# Substitutions in an antibody Fv against PduT

The target was the BMC domain of the microcompartment shell protein PduT from Citrobacter freundii: AIGILELTSIAKGMEAGDAMLKSANVNLLVSKTICPGKFLLMLGGDVGAVQQAIATGTSLAGDMLVDSLVLPNIHASVLPAIS

The starting Fv, numbered sequentially along each chain, was: VH: QVQLVQSGAEVKKPGASVKVSCKAFGYRFTKYVMHWVRQAPGQGLEWVGWIIIIVGITKYAQKFQGRVTMTRDTSISTAYMELSRLRSDDTAVYYCAREGNSLYPDDVEVWGQGTMVTVSS VL: DIQMTQSPSSVSASVGDRVTIACRASQDIKKYLNWYQQRPGKAPQLLIYAASNLQSGVPSRFSGSGSGTDFTLTINSLQPEDFATYYCQQDDNNSWTFGGGTKLEIK

This is the structural model for those sequences.
């Protein structure tokens, strides 16, 4: 599964990313700015772990959350090199 | 209403390229994976690939690798499939399909109406 | 690549009949098997996902079963609107592979 979190704060995004990695068995795939004032996090893992991580990050993002989603059928191992 | 509306039919010569559009209505375009599937006249369904809309990451069927490009424009909620170096066996109806999310049972899979691409000399 | 073999290629049946369509994967795909209905001139519609779960709005006369490599779609008490082509499709490997289709025709 893939989890994606978009925020309006780089600092909050880094805080959320750290908390998500600590709260569940997930791998960080993307952590970057995507346009002025927006920050993107993408995680991979099993569905339950990704759901837990996204719940944690959503809670921490608060008012800075733009969007969150879980794609249960996409496996991180087939994603091309992103960085 | 959730709906996918595709561009109109195209007639192309061998060696040309075609770009099919798929405009999304009634849902948050960036929250989904978009698939492309084709069907030659009187034949079965053939998967072409998918795109994760929010990040633009793609995967293509091996058969189309090197000839297909899938893109999107999130500002107008539109996905695109471009197929190059066309040949007569690329003649088919091309569908876009928004993958449903199995975590949310009411989040159903949705298909566009299809776009006929005819490749003839 | 995962190959999907669907049988029979066509079936002739009457309203009220029970029809069974088989699908076999070339490798273990667990329960990652979907069934689609395509009426003439229309886009395909998802009927069943994850081998046995009915998509929202699909009549209960449709059922799916199986896991691993062997899967079955069953249609109980055929209705006139069920005469269509049916496809199985695997989604285990971040790709879709469709079976060859089964055309269900009125007898």

Every structure and outcome here was predicted by computer, and none was measured in a laboratory.

## The loops facing target residues 67 to 78

The first mutant changed heavy lysine 31 to leucine, valine 33 to isoleucine and tryptophan 50 to methionine. The lysine had formed a salt bridge with target Asp67 and a hydrogen bond to the Ser68 backbone. The valine had rested against target Leu71 and Ile74, the tryptophan against Ile74. The modelled interaction got far weaker. No reliable pose emerged, so lost charge pairing and disturbed packing were only possible causes.

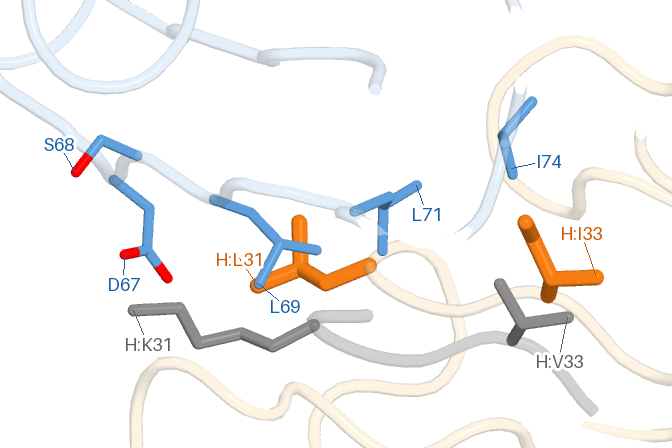
Heavy lysine 31 to leucine and valine 33 to isoleucine (old side chains gray, new orange), with target Asp67, Leu71 and Ile74 (blue). Here and below, any dashes link polar atoms that lie close in one sampled model; the description keeps to bonds found in a majority of the models.

Next, heavy isoleucine 57 went to leucine, light aspartate 92 to tyrosine and light asparagine 94 to serine. The isoleucine had touched target Met42 and Ile82, and the aspartate had grazed His75. The asparagine had lain against target Ile74, His75 and Val78, hydrogen bonding to the His75 backbone. The modelled interaction stayed about the same. Leucine kept both contacts, while tyrosine bonded to target His75 and serine to the Asn73 and His75 backbones, with no net benefit.

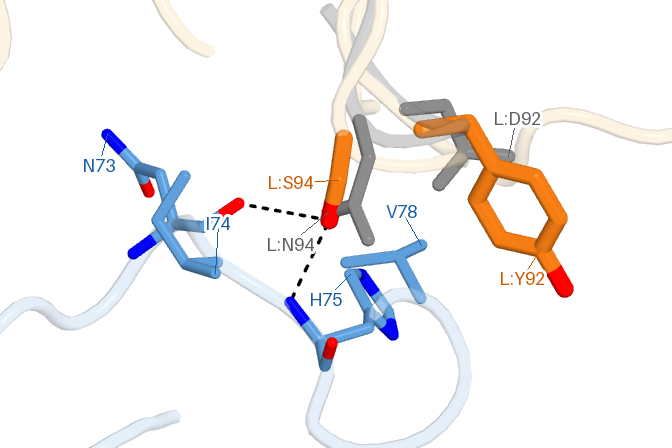
Light asparagine 94 to serine and aspartate 92 to tyrosine, with target Asn73, His75 and Val78.

Another mutant changed heavy arginine 28 to asparagine, heavy serine 102 to tyrosine and light aspartate 92 to histidine. The arginine had paired with target Asp67, the serine had brushed Pro72 and Asn73, and the aspartate His75. Little changed in the modelled interaction. Tyrosine's new packing against target Pro72 may have offset losses that included the arginine's salt bridge.

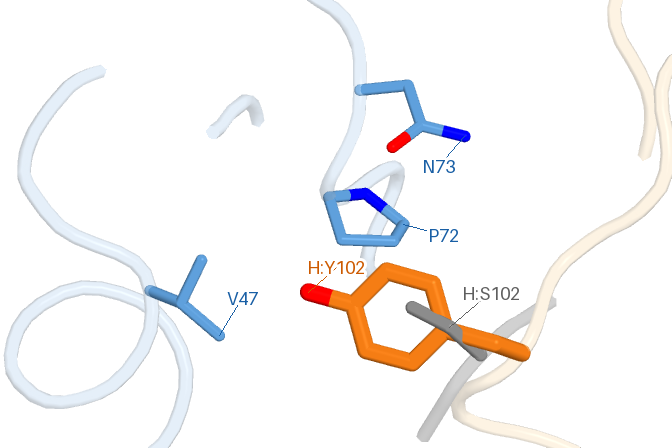
Heavy serine 102 to tyrosine, with target Val47, Pro72 and Asn73.

Light asparagine 94 to isoleucine, made alone, replaced the amide bonded to the target His75 backbone. This weakened the modelled interaction. Isoleucine touched the same residues but could not form that bond, suggesting that a bulky nonpolar group was poorly suited to exposed backbone.

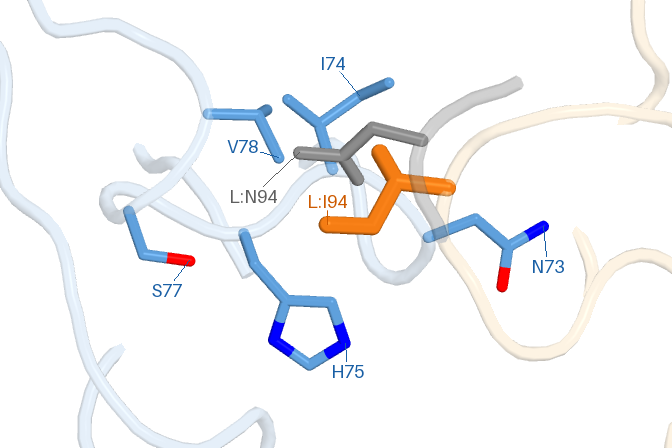
Light asparagine 94 to isoleucine, with target Ile74, His75 and Val78.

Heavy arginine 28 to asparagine and serine 102 to tyrosine returned with light asparagine 94 to serine, at positions facing target Asp67, Pro72 and His75 respectively. The modelled interaction held roughly level, so the start remained the best design so far. A hydrogen bond replaced the arginine's salt bridge, while the tyrosine met target Pro72 and the serine bonded to the Asn73 and His75 backbones. Gains and losses perhaps cancelled.

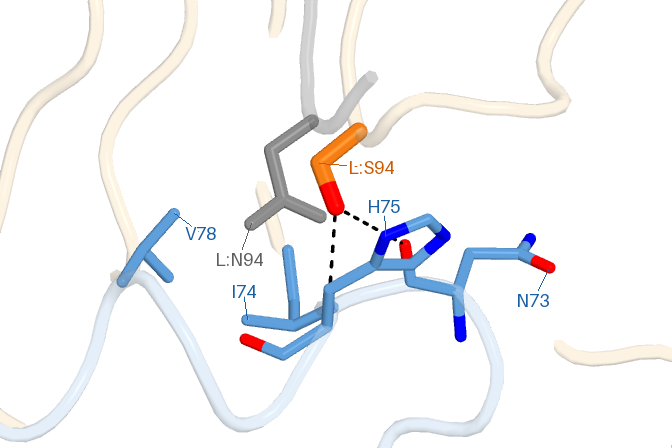
Light asparagine 94 to serine, with target Asn73, His75 and Val78.

## The target's strands and adjoining loops

Heavy isoleucine 54, which had leaned on target Ile4, was changed to arginine. The modelled interaction got slightly stronger, and this became the best design so far. Arginine formed salt bridges with target Glu6 and Asp67 and lay along Leu69, while heavy Val55 took up the Ile4 contact. A long, positively charged side chain probably suited these acids on neighbouring strands.

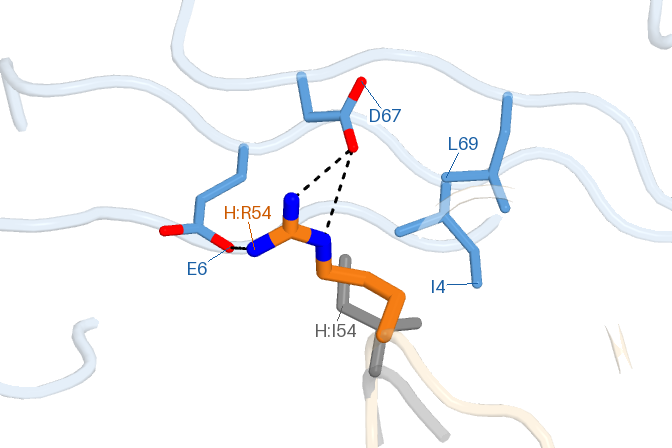
Heavy isoleucine 54 to arginine, with target Ile4, Glu6, Asp67 and Leu69.

On that background came heavy valine 33 to glutamate, isoleucine 52 to histidine and lysine 59 to methionine. The valine and isoleucine had both covered target Leu71, while the lysine had only skimmed Val78. A far weaker modelled interaction resulted, with no dependable pose. Burying polar groups against a hydrophobic patch may have been costly.

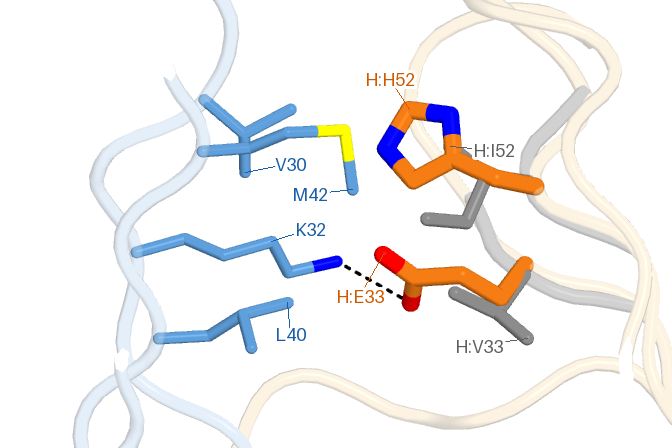
Heavy isoleucine 52 to histidine and valine 33 to glutamate, with the old binder overlaid on the new pose beside target Val30, Lys32, Leu40 and Met42.

Heavy lysine 31 to glutamate, heavy arginine 54 to histidine and light asparagine 94 to arginine altered two partners of target Asp67 and one of His75. The modelled interaction weakened greatly. The new contacts were uncertain, but removing positive charge near the target's acids and adding a carboxylate plausibly turned attraction into repulsion.

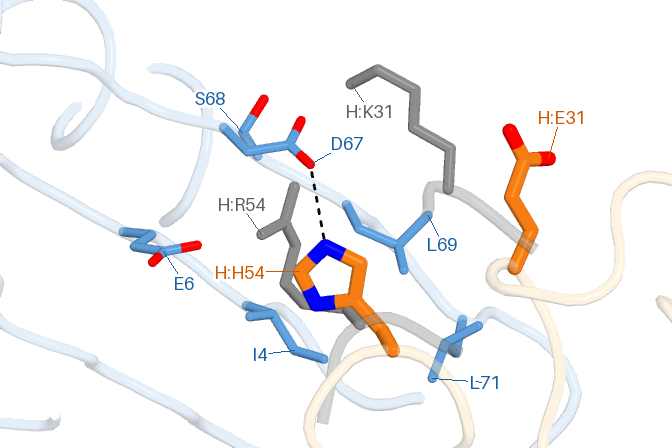
Heavy arginine 54 to histidine and lysine 31 to glutamate, with target Glu6, Asp67 and Ser68.

The next mutant changed heavy valine 33 to methionine, asparagine 101 to methionine and leucine 103 to valine. The valine had met target Leu71 and Ile74, the asparagine had bonded to the Val70 backbone, and the leucine had nestled among Val47, Gln51, Val70 and Pro72. The modelled interaction became far weaker, and the Fv could not be placed confidently. The reshaped side chains may have spoiled a close fit.

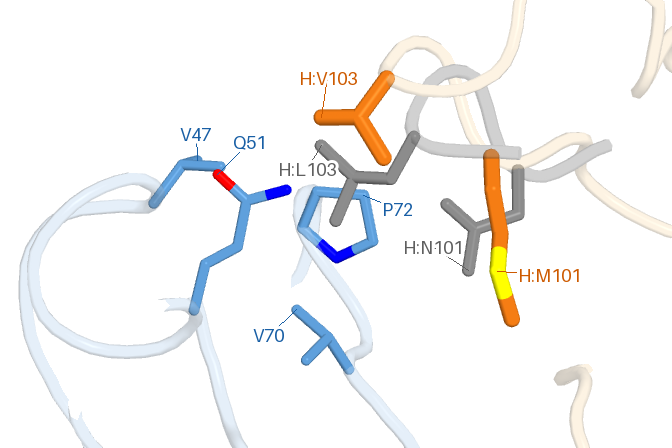
Heavy leucine 103 to valine and asparagine 101 to methionine, with target Val47, Gln51, Val70 and Pro72.

Heavy arginine 54 to isoleucine came with heavy serine 102 to tyrosine and light asparagine 94 to glycine. The old residues had, respectively, bridged target Glu6 and Asp67, grazed Pro72 and bonded to His75. A slight weakening of the modelled interaction followed. Those bridges and that bond disappeared, though tyrosine's packing against target Pro72 and Asn73 may have partly compensated.

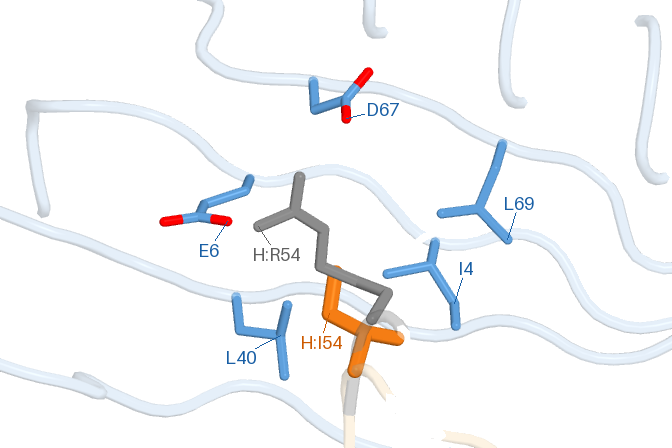
Heavy arginine 54 to isoleucine, with target Ile4, Glu6 and Asp67.

## The light chain beside target His75

Heavy valine 108 to threonine and light tyrosine 32 to aspartate accompanied light asparagine 94 to serine. Only the asparagine had made steady contact, with target His75 and Val78. The modelled interaction grew stronger, and all three substitutions were carried forward. Serine bonded to the backbones of target Asn73 and His75, while the other two still made no lasting contact. Since the serine had also appeared in neutral mutants, it could not be given the credit.

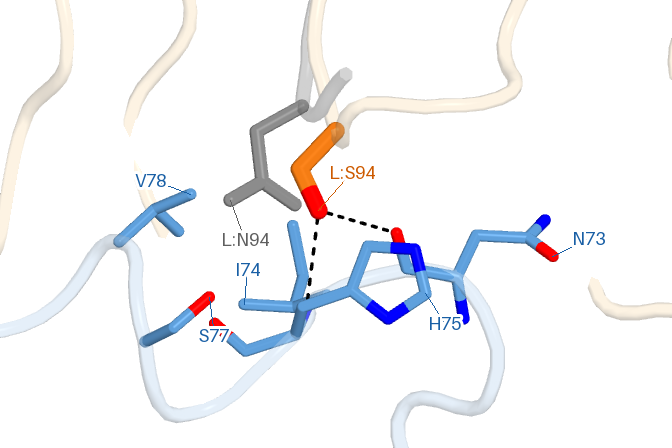
Light asparagine 94 to serine, with target Asn73, His75, Ser77 and Val78.

## Around heavy CDR2 and CDR3

Heavy arginine 54 to asparagine, heavy isoleucine 57 to tryptophan and light asparagine 93 to serine came next. The arginine had held target Glu6 and Asp67, the isoleucine had touched Met42, and the asparagine had brushed Val78. The modelled interaction got far weaker. Tryptophan spread over target Val30, Met42, Leu79 and Ala81, but the arginine's salt bridges vanished and heavy Val55 lost target Ile4 and Leu40. Extra bulk apparently could not replace those contacts.

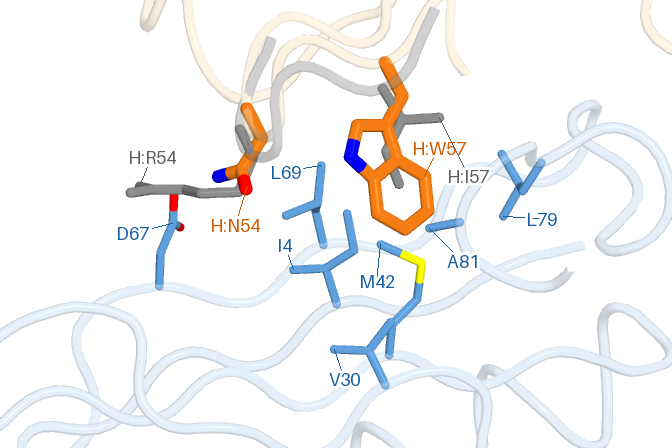
Heavy isoleucine 57 to tryptophan and arginine 54 to asparagine, with target Val30, Met42, Asp67 and Leu79.

Heavy arginine 54 to leucine changed only the partner of target Glu6 and Asp67. The modelled interaction came out weaker. Leucine contacted target Ile4, Asp67 and Leu69, so the missing charge was a likelier cause than missing packing.

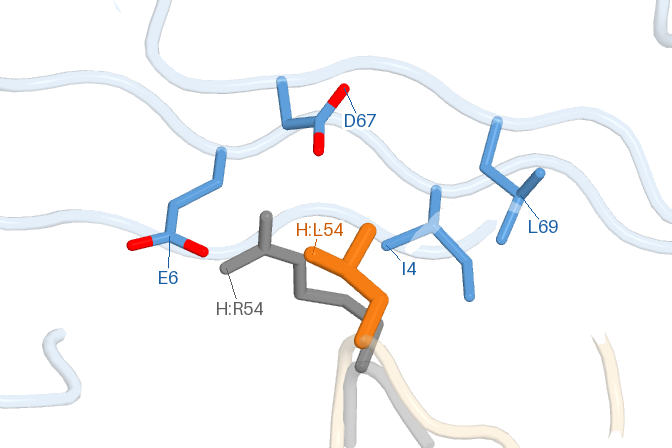
Heavy arginine 54 to leucine, with target Ile4, Glu6, Asp67 and Leu69.

Heavy glycine 100, in glancing contact with target Asn73, was changed to leucine. This strengthened the modelled interaction and gave the best design so far. Leucine also only grazed that residue, so the contacts did not explain the gain. Replacing flexible glycine might have steadied the loop.

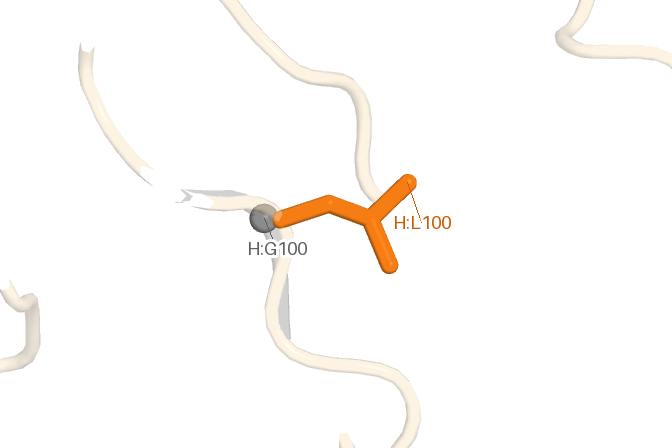
Heavy glycine 100 to leucine, with no target residue near enough to draw.

Heavy serine 102, which had scarcely reached target Pro72, went to proline. The modelled interaction was essentially unchanged, and the serine stayed. Proline settled against target Pro72 as tyrosine had, suggesting that added packing there mattered little.

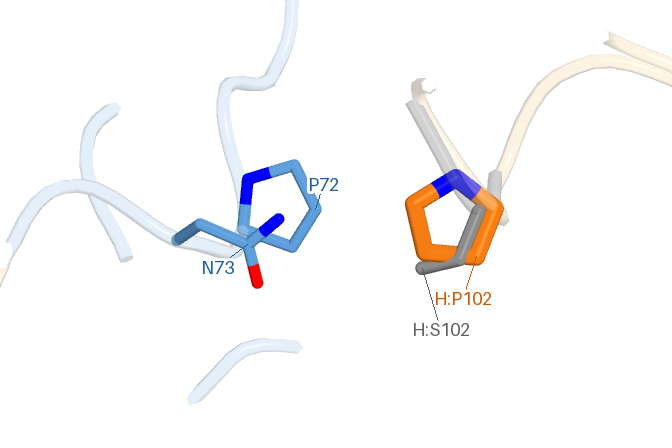
Heavy serine 102 to proline, with target Pro72 and Asn73.

Heavy asparagine 101 to methionine, now alone, replaced a residue that had bonded to the target Val70 backbone and touched Pro72. The modelled interaction weakened. Methionine kept the packing but lost the hydrogen bond, which was probably the asparagine's main contribution.

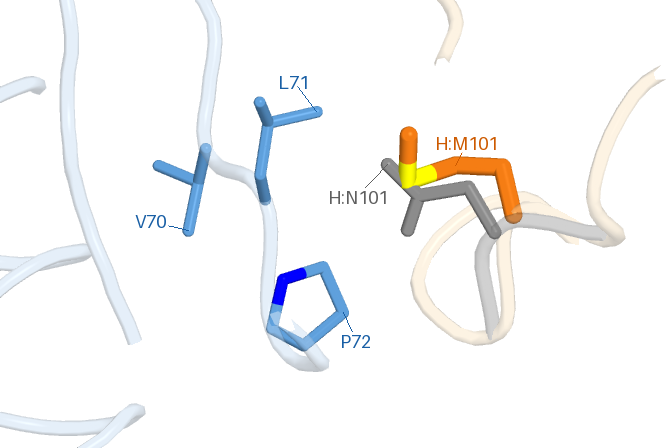
Heavy asparagine 101 to methionine, with target Val70, Leu71 and Pro72.

Heavy arginine 54, still bridging target Glu6 and Asp67, was returned to isoleucine. The modelled interaction became far weaker. Isoleucine met target Ile4, Asp67 and Leu69 without salt bridges, again pointing to charge. The contacts did not explain why this loss exceeded arginine's original slight gain.

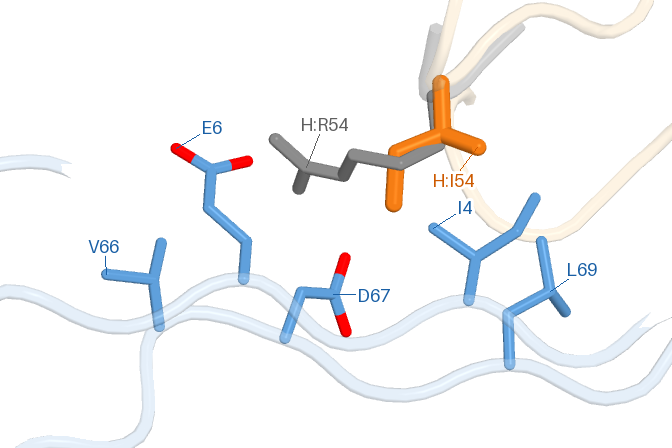
Heavy arginine 54 to isoleucine, with target Ile4, Glu6, Asp67 and Leu69.

## The whole interface

The best design overall carried heavy Arg54, Leu100 and Thr108 with light Asp32 and Ser94, and its modelled interaction was far stronger than at the start. Its sequence was: VH: QVQLVQSGAEVKKPGASVKVSCKAFGYRFTKYVMHWVRQAPGQGLEWVGWIIIRVGITKYAQKFQGRVTMTRDTSISTAYMELSRLRSDDTAVYYCARELNSLYPDDTEVWGQGTMVTVSS VL: DIQMTQSPSSVSASVGDRVTIACRASQDIKKDLNWYQQRPGKAPQLLIYAASNLQSGVPSRFSGSGSGTDFTLTINSLQPEDFATYYCQQDDNSSWTFGGGTKLEIK

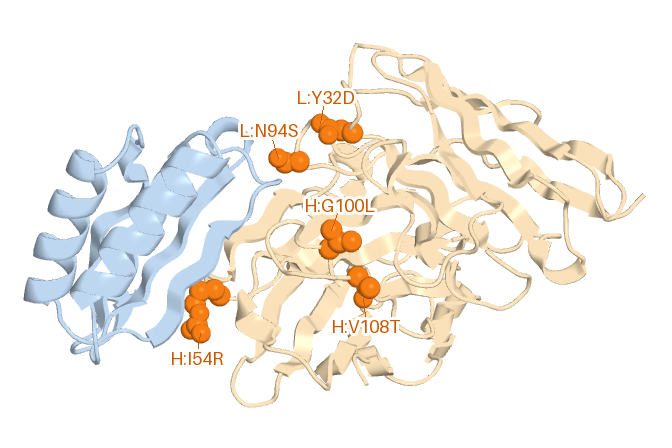
The final complex, with the target pale blue, the binder pale orange and side chains that differ from the start as orange spheres.

The predictions favored positive charge facing target Glu6 and Asp67, most clearly heavy Arg54, with heavy Lys31 alongside. They also favored compact polar side chains against exposed backbone: asparagine at heavy 101, and serine or asparagine at light 94. Leucine was preferred to glycine at heavy 100, despite making little contact.

Hydrophobic packing came from heavy Val33, Trp50 and Ile52 over target Leu71 and Ile74, heavy Val55 and Ile57 on the strands, and heavy Leu103 near target Val70, though none was tested alone. The predictions argued against nonpolar replacements at heavy 54, heavy 101 and light 94 and, less certainly, against an acid facing target Asp67 or polar groups over target Leu71.